Editing a minibinder against a Chitinophaga metallophosphoesterase

The target was a metallophosphoesterase family protein from Chitinophaga.

Target sequence: MKNVIAYITDPHLDEAGLANFPVNVREDMKNMLQEVHAAGIKNVVIGGDIGDKASHTFTFDLLRQYAGSVKLTLGNHDKFKEVITYYNPLPSGREEMYYSEEHNGYKHIFLDSSAEEISAAQLEWFKQEMQTNKKVILFVHHPILGVNAEVDRAFPLKGRDDIAAVLQQHPNNVYIFCGHLHLDDEQTQGHIQQYVTPAVSVQFVKDAATLEMDHKFFGYRIIEINDDGIDTEVMLKQRS

Starting minibinder sequence: KLSLDELNKKDGGDNPKVQAEWQQFATNFSIFELGYTLEHGHITQEQYDALVKALKEKDFEKFKEIIKEIHK

This is the structural model for those sequences.
């Protein structure tokens, strides 16, 4: 049975760091979700770096109106205590936004990298969740496998090697979906495939000799989940 | 399907004014990202100040040097 997810990440809504870019991310986010809905996609995952606190009412009203399932992970611009008041998938007493779901032959795991590290409690929980023979889809804001990009080289997620080591021991395929880098990238290490997704906001120019950004495009990712594995593609949208 | 690099080049990537605009945006965004890393305690104020200075001066070799020292 085919399941389709729209993976949408790094909108950075109303953030001061993006105030000088000639973009309207609120309108882009609305139009993108309308397109995703018109394509019949029922499942949305928000990859993190959602936006400034001032945008949260707009953002979560928009997401609650989506005719389907919405899940999320937190990025390094997000604060757990701010987001949890709008979206709470967690068991009692958890203070980081990590959780899991089971879907037929797949386990979906959502990690919280918003502190720019993986906490000891989260790593221990992750080890328990990985005691399965299912294929694994991992949603995490930061890349677990290294990416040849200046942002990833400068500030790699602290603790990602511990996550990678657990994944390397997993007996089935692993698919990682992340954002953070605002670019399109794919990494493969054995049975582990990692997909970095372009931002809703603005992009870093991949393979540039210096830090460069592009505000002319935004994007999201379509993930098609089949019995045998996944197919995925990036959807790029040009701004006027 | 074009890559972001191909789209960027097609949209005037070699034009000096467009390149300067994109470099300014990248610098401003990188400084904002460094602010979160400082807030989360993964760099010191001194390291933050040095990295910001290097970015503002477009001294990317100094920026990379500081990063290497941080990760030692």
């Amino acid at each position: 049975m085919k399941n389709v997810i729209a993976y949408i990440t790094d909108p950075h809504l109303d953030e001061a760091g993006l105030a000088n870019f000639p973009v309207n991310v609120r309108e882009d986010m609305k139009n993108m979700l309308q397109e995703v809905h018109a394509a019949g996609i029922k499942n949305v995952v928000i990859g993190g770096d959602i936006g400034d606190k001032a945008s949260h009412t707009f953002t979560f009203d928009l997401l609650r109106q989506y005719a389907g399932s919405v899940k999320l992970t937190l990025g390094n611009h997000d604060k757990f205590k701010e987001v949890i008041t709008y979206y709470n998938p967690l068991p009692s007493g958890r203070e980081e936004m990590y959780y899991s779901e089971e879907h037929n032959g797949y386990k979906h795991i959502f990690l919280d990298s918003s502190a720019e590290e993986i906490s000891a409690a989260q790593l221990e929980w992750f080890k328990q969740e990985m005691q399965t023979n299912k294929k694994v889809i991992l949603f995490v804001h930061h890349p677990i496998l290294g990416v040849n990009a200046e942002v990833d080289r400068a500030f790699p997620l602290k603790g990602r090697d511990d996550i990678a080591a657990v994944l390397q021991q997993h007996p089935n395929n692993v698919y990682i979906f992340c954002g953070h880098l605002h670019l399109d990238d794919e990494q493969t290490q054995g049975h582990i495939q990692q997909y970095v997704t372009p931002a809703v906001s603005v992009q870093f120019v991949k393979d540039a000799a210096t830090l460069e950004m592009d505000h002319k495009f935004f994007g999201y990712r379509i993930i098609e989940i089949n019995d045998d594995g996944i197919d995925t593609e990036v959807m790029l949208k040009q701004r006027s | 399907k074009l890559s972001l690099d191909e789209l960027n080049k097609k949209d005037g990537g070699d034009n000096p004014k467009v390149q300067a605009e994109w470099q300014q945006f990248a610098t401003n965004f990188s400084i904002f990202e460094l602010g979160y890393t400082l807030e989360h305690g993964h760099i010191t104020q001194e390291q933050y100040d040095a990295l910001v200075k290097a970015l503002k001066e477009k001294d990317f070799e100094k920026f990379k040097e500081i990063i290497k020292e941080i990760h030692k």

Every structure and binding outcome described here came from computation rather than experiment.

The first round applied D11W and F29Q to the starting design, the initial parent, and the pair likely disfavored complex formation. Binder F29, in helix 2, had rested against target H12, H182, F204 and M213, whereas loop residue D11 had no stable partner. The variant could not be placed reliably, but polar glutamine probably suited that ring-rich patch poorly.

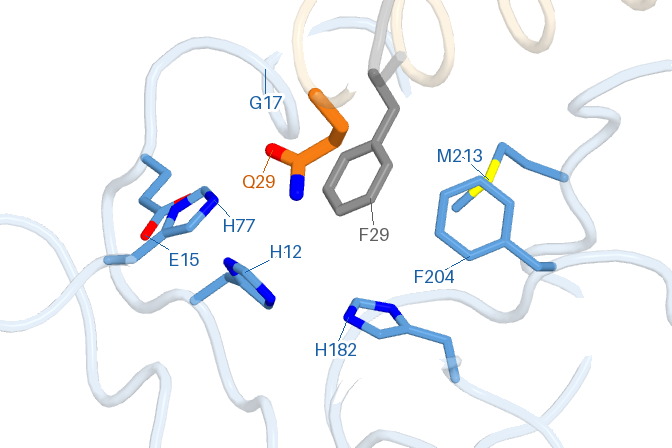
F29Q near target H12, H182, F204 and M213, with the old side chain gray, the new one orange and target residues blue. Each close-up shows one of several predicted models, with close polar atoms joined by dashes; some don't hold up in repeat predictions, and the text doesn't count them.

When E33S and Y36H were applied, contact with the target was expected to weaken. Both helix 2 residues had touched target H77, and binder E33 had hydrogen-bonded to target N76 and H77. No dependable pose emerged; losing that reach may have outweighed any relief of repulsion from target D49.

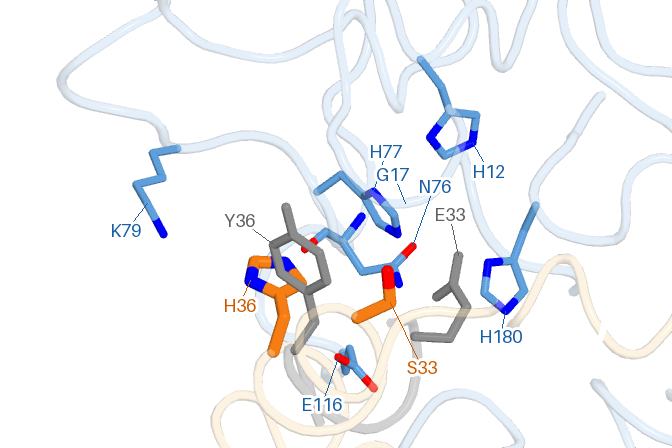
E33S and Y36H on the parent's pose, near target N76 and H77.

The predicted affinity of the F63A and K64F variant came out behind the parent's. In helix 4, binder F63 had only grazed target A154, and binder K64 target E150 and A209. With the new pose uncertain, such faint contacts did not explain the loss.

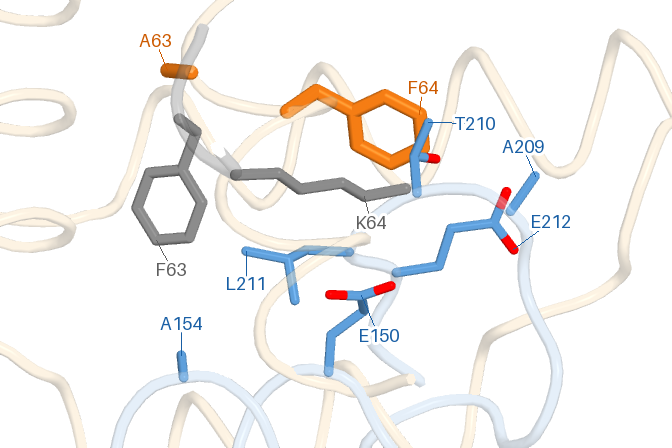
F63A and K64F on the parent's pose, near target E150, A154 and A209.

Carrying W22L and F25K, the binder was predicted to bind worse than the parent. These helix 2 rings had lain against target M213 and F21, respectively. The variant found no settled position, perhaps because both aromatic surfaces were removed together.

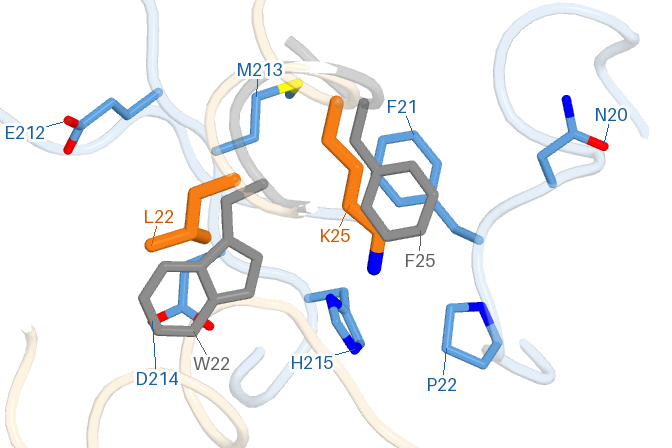
W22L and F25K on the parent's pose, near target F21 and M213.

In the fifth round, D5V and E39D likely disfavored binding. Binder D5 in helix 1 had made no lasting contact, but E39 in helix 2 had formed a salt bridge with target K79. The shorter aspartate may have reached the lysine less easily, although no reliable structure showed this.

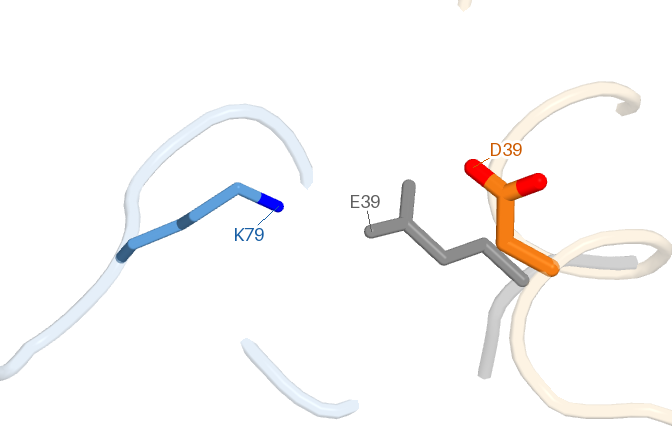
E39D on the parent's pose, beside target K79.

With K1H and L51F, the hold on the target was expected to weaken. Neither the binder's first residue nor L51 in helix 3 had steadily touched the target, and the variant's placement was unclear, so the contacts offered no explanation.

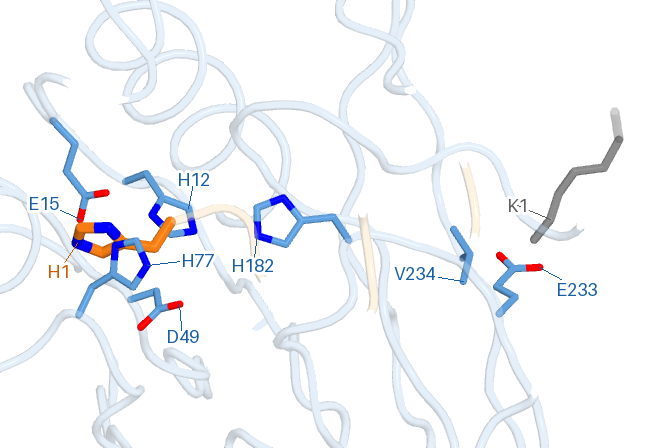
K1H on the parent's pose, with target residues including E233 and V234.

The computed affinity of the F29Y and H40K variant fell behind the parent's. Binder H40, late in helix 2, had nestled against target N76, A115 and E116, hydrogen-bonding to the last. The new contacts were unresolved. Lysine may have lacked the ring's fit, or tyrosine's hydroxyl may have crowded the patch around target F204.

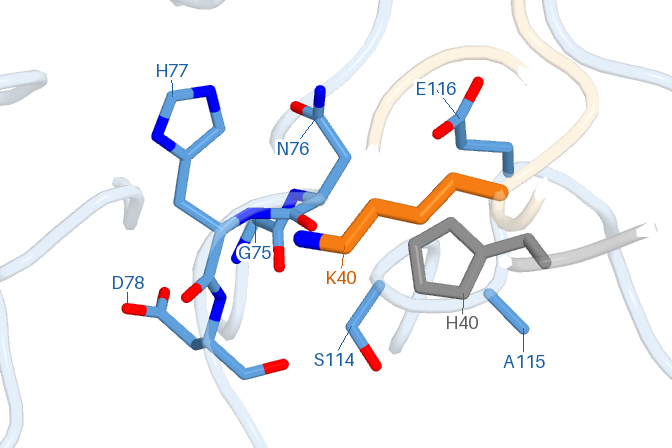
H40K on the parent's pose, near target N76, A115 and E116.

Bearing N8E and D11A, the binder was predicted to bind less well than the parent. Its N8, in helix 1, had only brushed target V205, and its D11 had no regular partner. These sparse contacts, and an uncertain new pose, left the result unexplained.

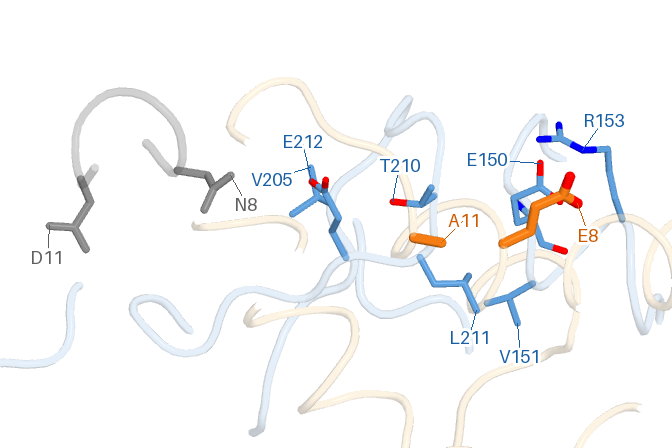
N8E and D11A on the parent's pose, with target residues including V205 and E212.

In the ninth round, D5E and F29P likely hindered complex formation. The binder kept its charge at position 5 but lost the ring lying against target H182 and F204. Proline, which lacks a backbone amide hydrogen, may also have distorted helix 2, and no convincing complex was obtained.

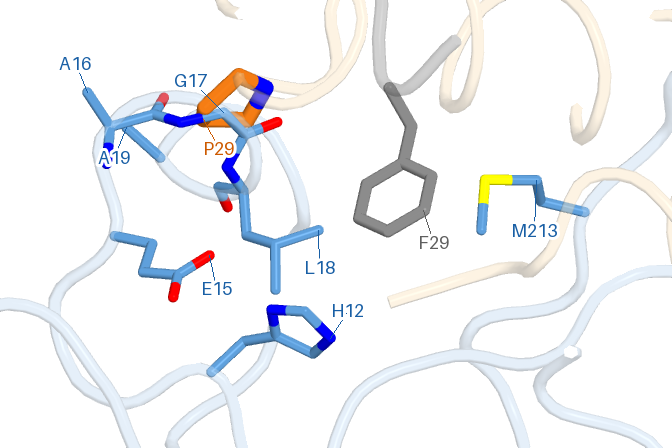
F29P on the parent's pose, near target H12, L18 and M213.

When Q23L and H71Y were introduced, the interface was expected to weaken. Binder Q23 in helix 2 had hydrogen-bonded to target E212, while H71 in helix 4 had bonded to the backbone of target A154 and leaned on target P156. The new arrangement was uncertain, but leucine could not keep the first bond, and tyrosine was perhaps too long for the second.

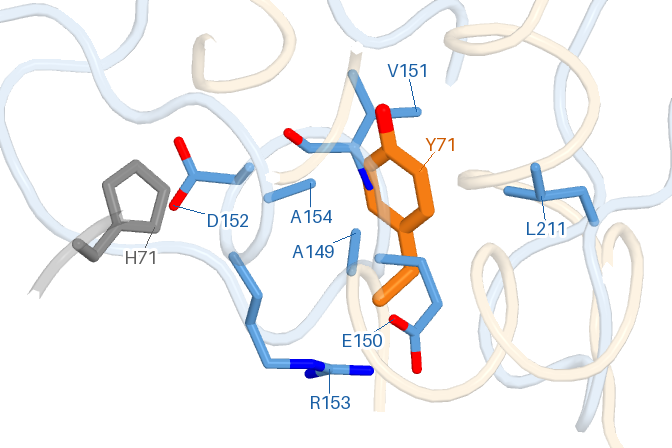
H71Y on the parent's pose, near target R153 and A154.

The predicted affinity of the E21K and F25Y variant trailed the parent's. In helix 2, binder E21 had lacked a consistent partner, while F25 had met target F21. Without a trustworthy pose, any cost of adding a hydroxyl to that nonpolar contact could not be separated from the charge reversal.

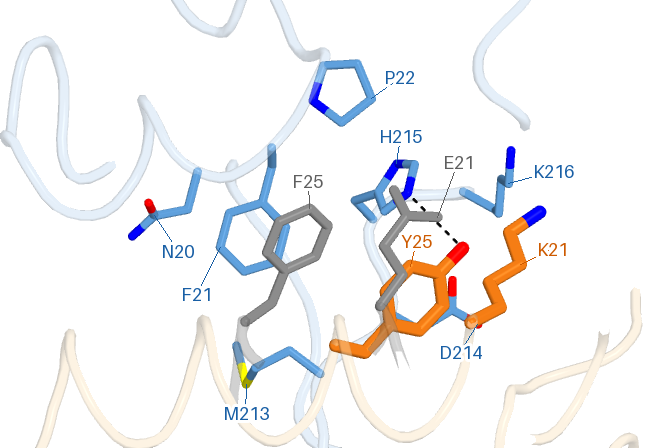
E21K and F25Y near target F21, P22 and H215.

Carrying D11Y and F29V, the binder was modelled as binding worse than the parent. Its placement was again doubtful. Valine, short and poorly suited to helices, probably could not span target H12, H182, F204 and M213 as phenylalanine had, though the loop edit may have contributed.

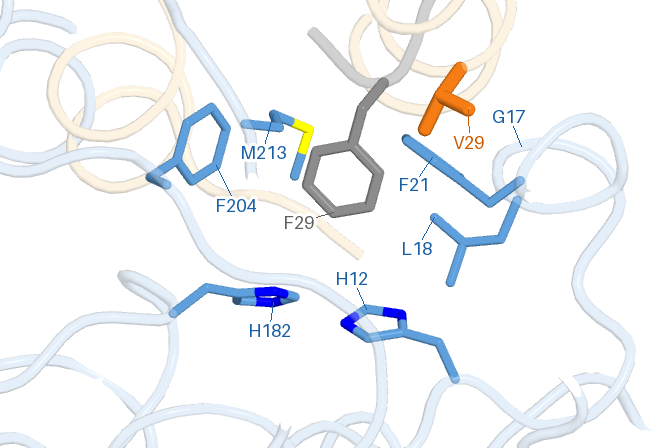
F29V on the parent's pose, near target H12, H182, F204 and M213.

In the thirteenth round, Q19R and F29H likely disfavored association. Binder Q19 in helix 2 had scarcely reached target E212, making position 29 the more plausible cause. No clear pose resulted, but histidine's smaller, more polar ring may have been a poor partner for target F204 and M213.

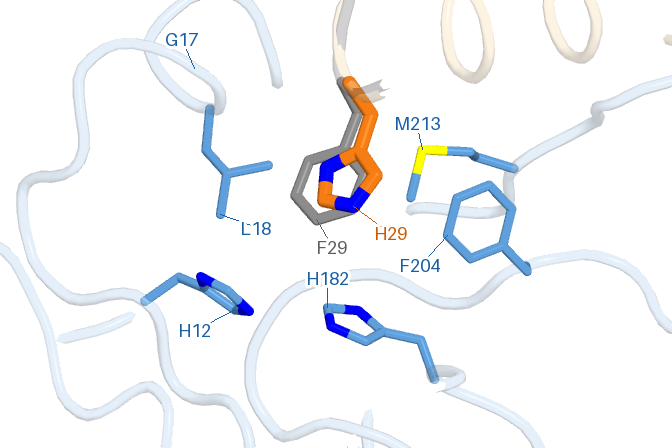
F29H on the parent's pose, near target H182, F204 and M213.

When Y36D and H42D were applied, binding was expected to weaken. Binder Y36 had covered target H77, and loop residue H42 had hydrogen-bonded to the backbone of target A115 while touching target E117. The new contacts were undefined, but exchanging rings for acids may have cost packing and invited repulsion from target E116 and E117. The starting design remained the parent.

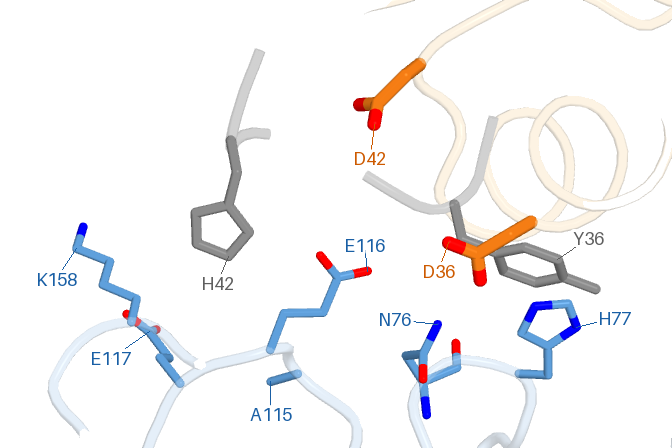
Y36D and H42D near target H77, A115, E116 and E117.

The predicted affinity of the W22R and I66L variant came out far ahead of the parent's. Where binder W22 had rested on target M213, arginine lay along target V205, E212, M213 and D214, with a salt bridge to D214 and a hydrogen bond between its own backbone and that of M213. Elsewhere, binder K1 paired with target E233 and binder D5 met target K206, although binder D11 now approached the like-charged target D214. Position 66 in helix 4 made no stable target contact before or after, so arginine's fit to this acidic stretch was the likelier cause, though it was never tested alone. Both edits passed into the new parent.

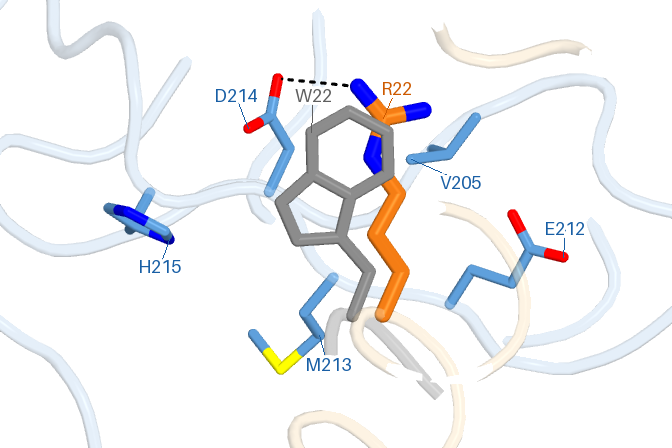
W22R near target V205, E212, M213 and D214.

Carrying E33L and H40N, the binder was predicted to bind far worse than this new parent. Binder E33 had hydrogen-bonded to target N76 and H77 and touched target F155, while binder H40 had bonded to target E116 and the backbone of target S114. The variant could not be positioned with confidence. Leucine offered no side-chain hydrogen bonds and asparagine less reach, so the pair probably disrupted this polar network.

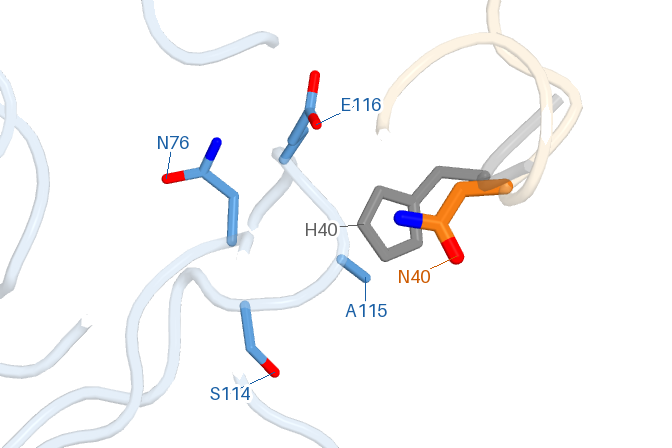
H40N on the parent's pose, near target N76, S114, A115 and E116.

In the seventeenth round, N8H and S30A likely favored complex formation. Binder N8 had touched target D214; histidine hydrogen-bonded to it and also lay against target V205 and F217. In helix 2, binder S30 had skimmed target F204 and L211, whereas alanine settled against target F155, plausibly a better match for a nonpolar surface. Binder L4 gained contact with target L183, and binder D5 and D11 formed salt bridges with target K206 and K216, respectively. These gains apparently outweighed binder R22 losing its packing and salt bridge with target D214, and binder F25 losing contact with target N20. Neither edit was isolated, and both were kept.

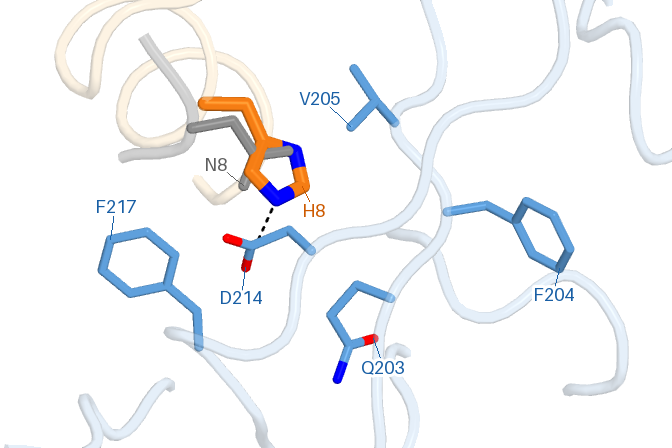
N8H near target V205, D214 and F217.

The best design overall thus carried N8H, W22R, S30A and I66L. It had a confidently modelled interface and was predicted to bind far better than the starting design.

Final sequence: KLSLDELHKKDGGDNPKVQAERQQFATNFAIFELGYTLEHGHITQEQYDALVKALKEKDFEKFKELIKEIHK

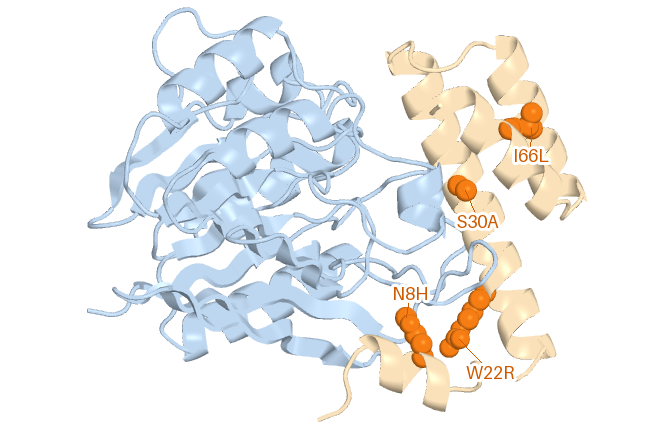
The whole final complex, with the target pale blue, the binder pale orange and side chains that differ from the start as orange spheres.

The predictions favored a nonpolar center on helix 2, with binder F29 against target H12, L18, H182, F204 and M213, binder F25 against target F21, and binder A30 and L34 against target F155. Alongside it they favored polar side chains with sufficient reach: binder E33 for target N76 and H77, binder E39 for target K79, and binder T37, H40 and H42 for the target's S114 to E117 segment. A long, positive arginine at binder position 22 and a hydrogen-bonding histidine at position 8 appeared to suit the surface around target E212 to D214. On the flanks, binder L4 and L7 covered target F217, binder F63, I67 and H71 gathered around target A154, and binder D5 and D11 paired with target lysines.

The predictions disfavored variants that replaced binder F29, made position 25 more polar, shortened the polar contacts of helix 2, or put acids at positions 36 and 42. Because every round combined two edits, these preferences remained inferences about the individual positions.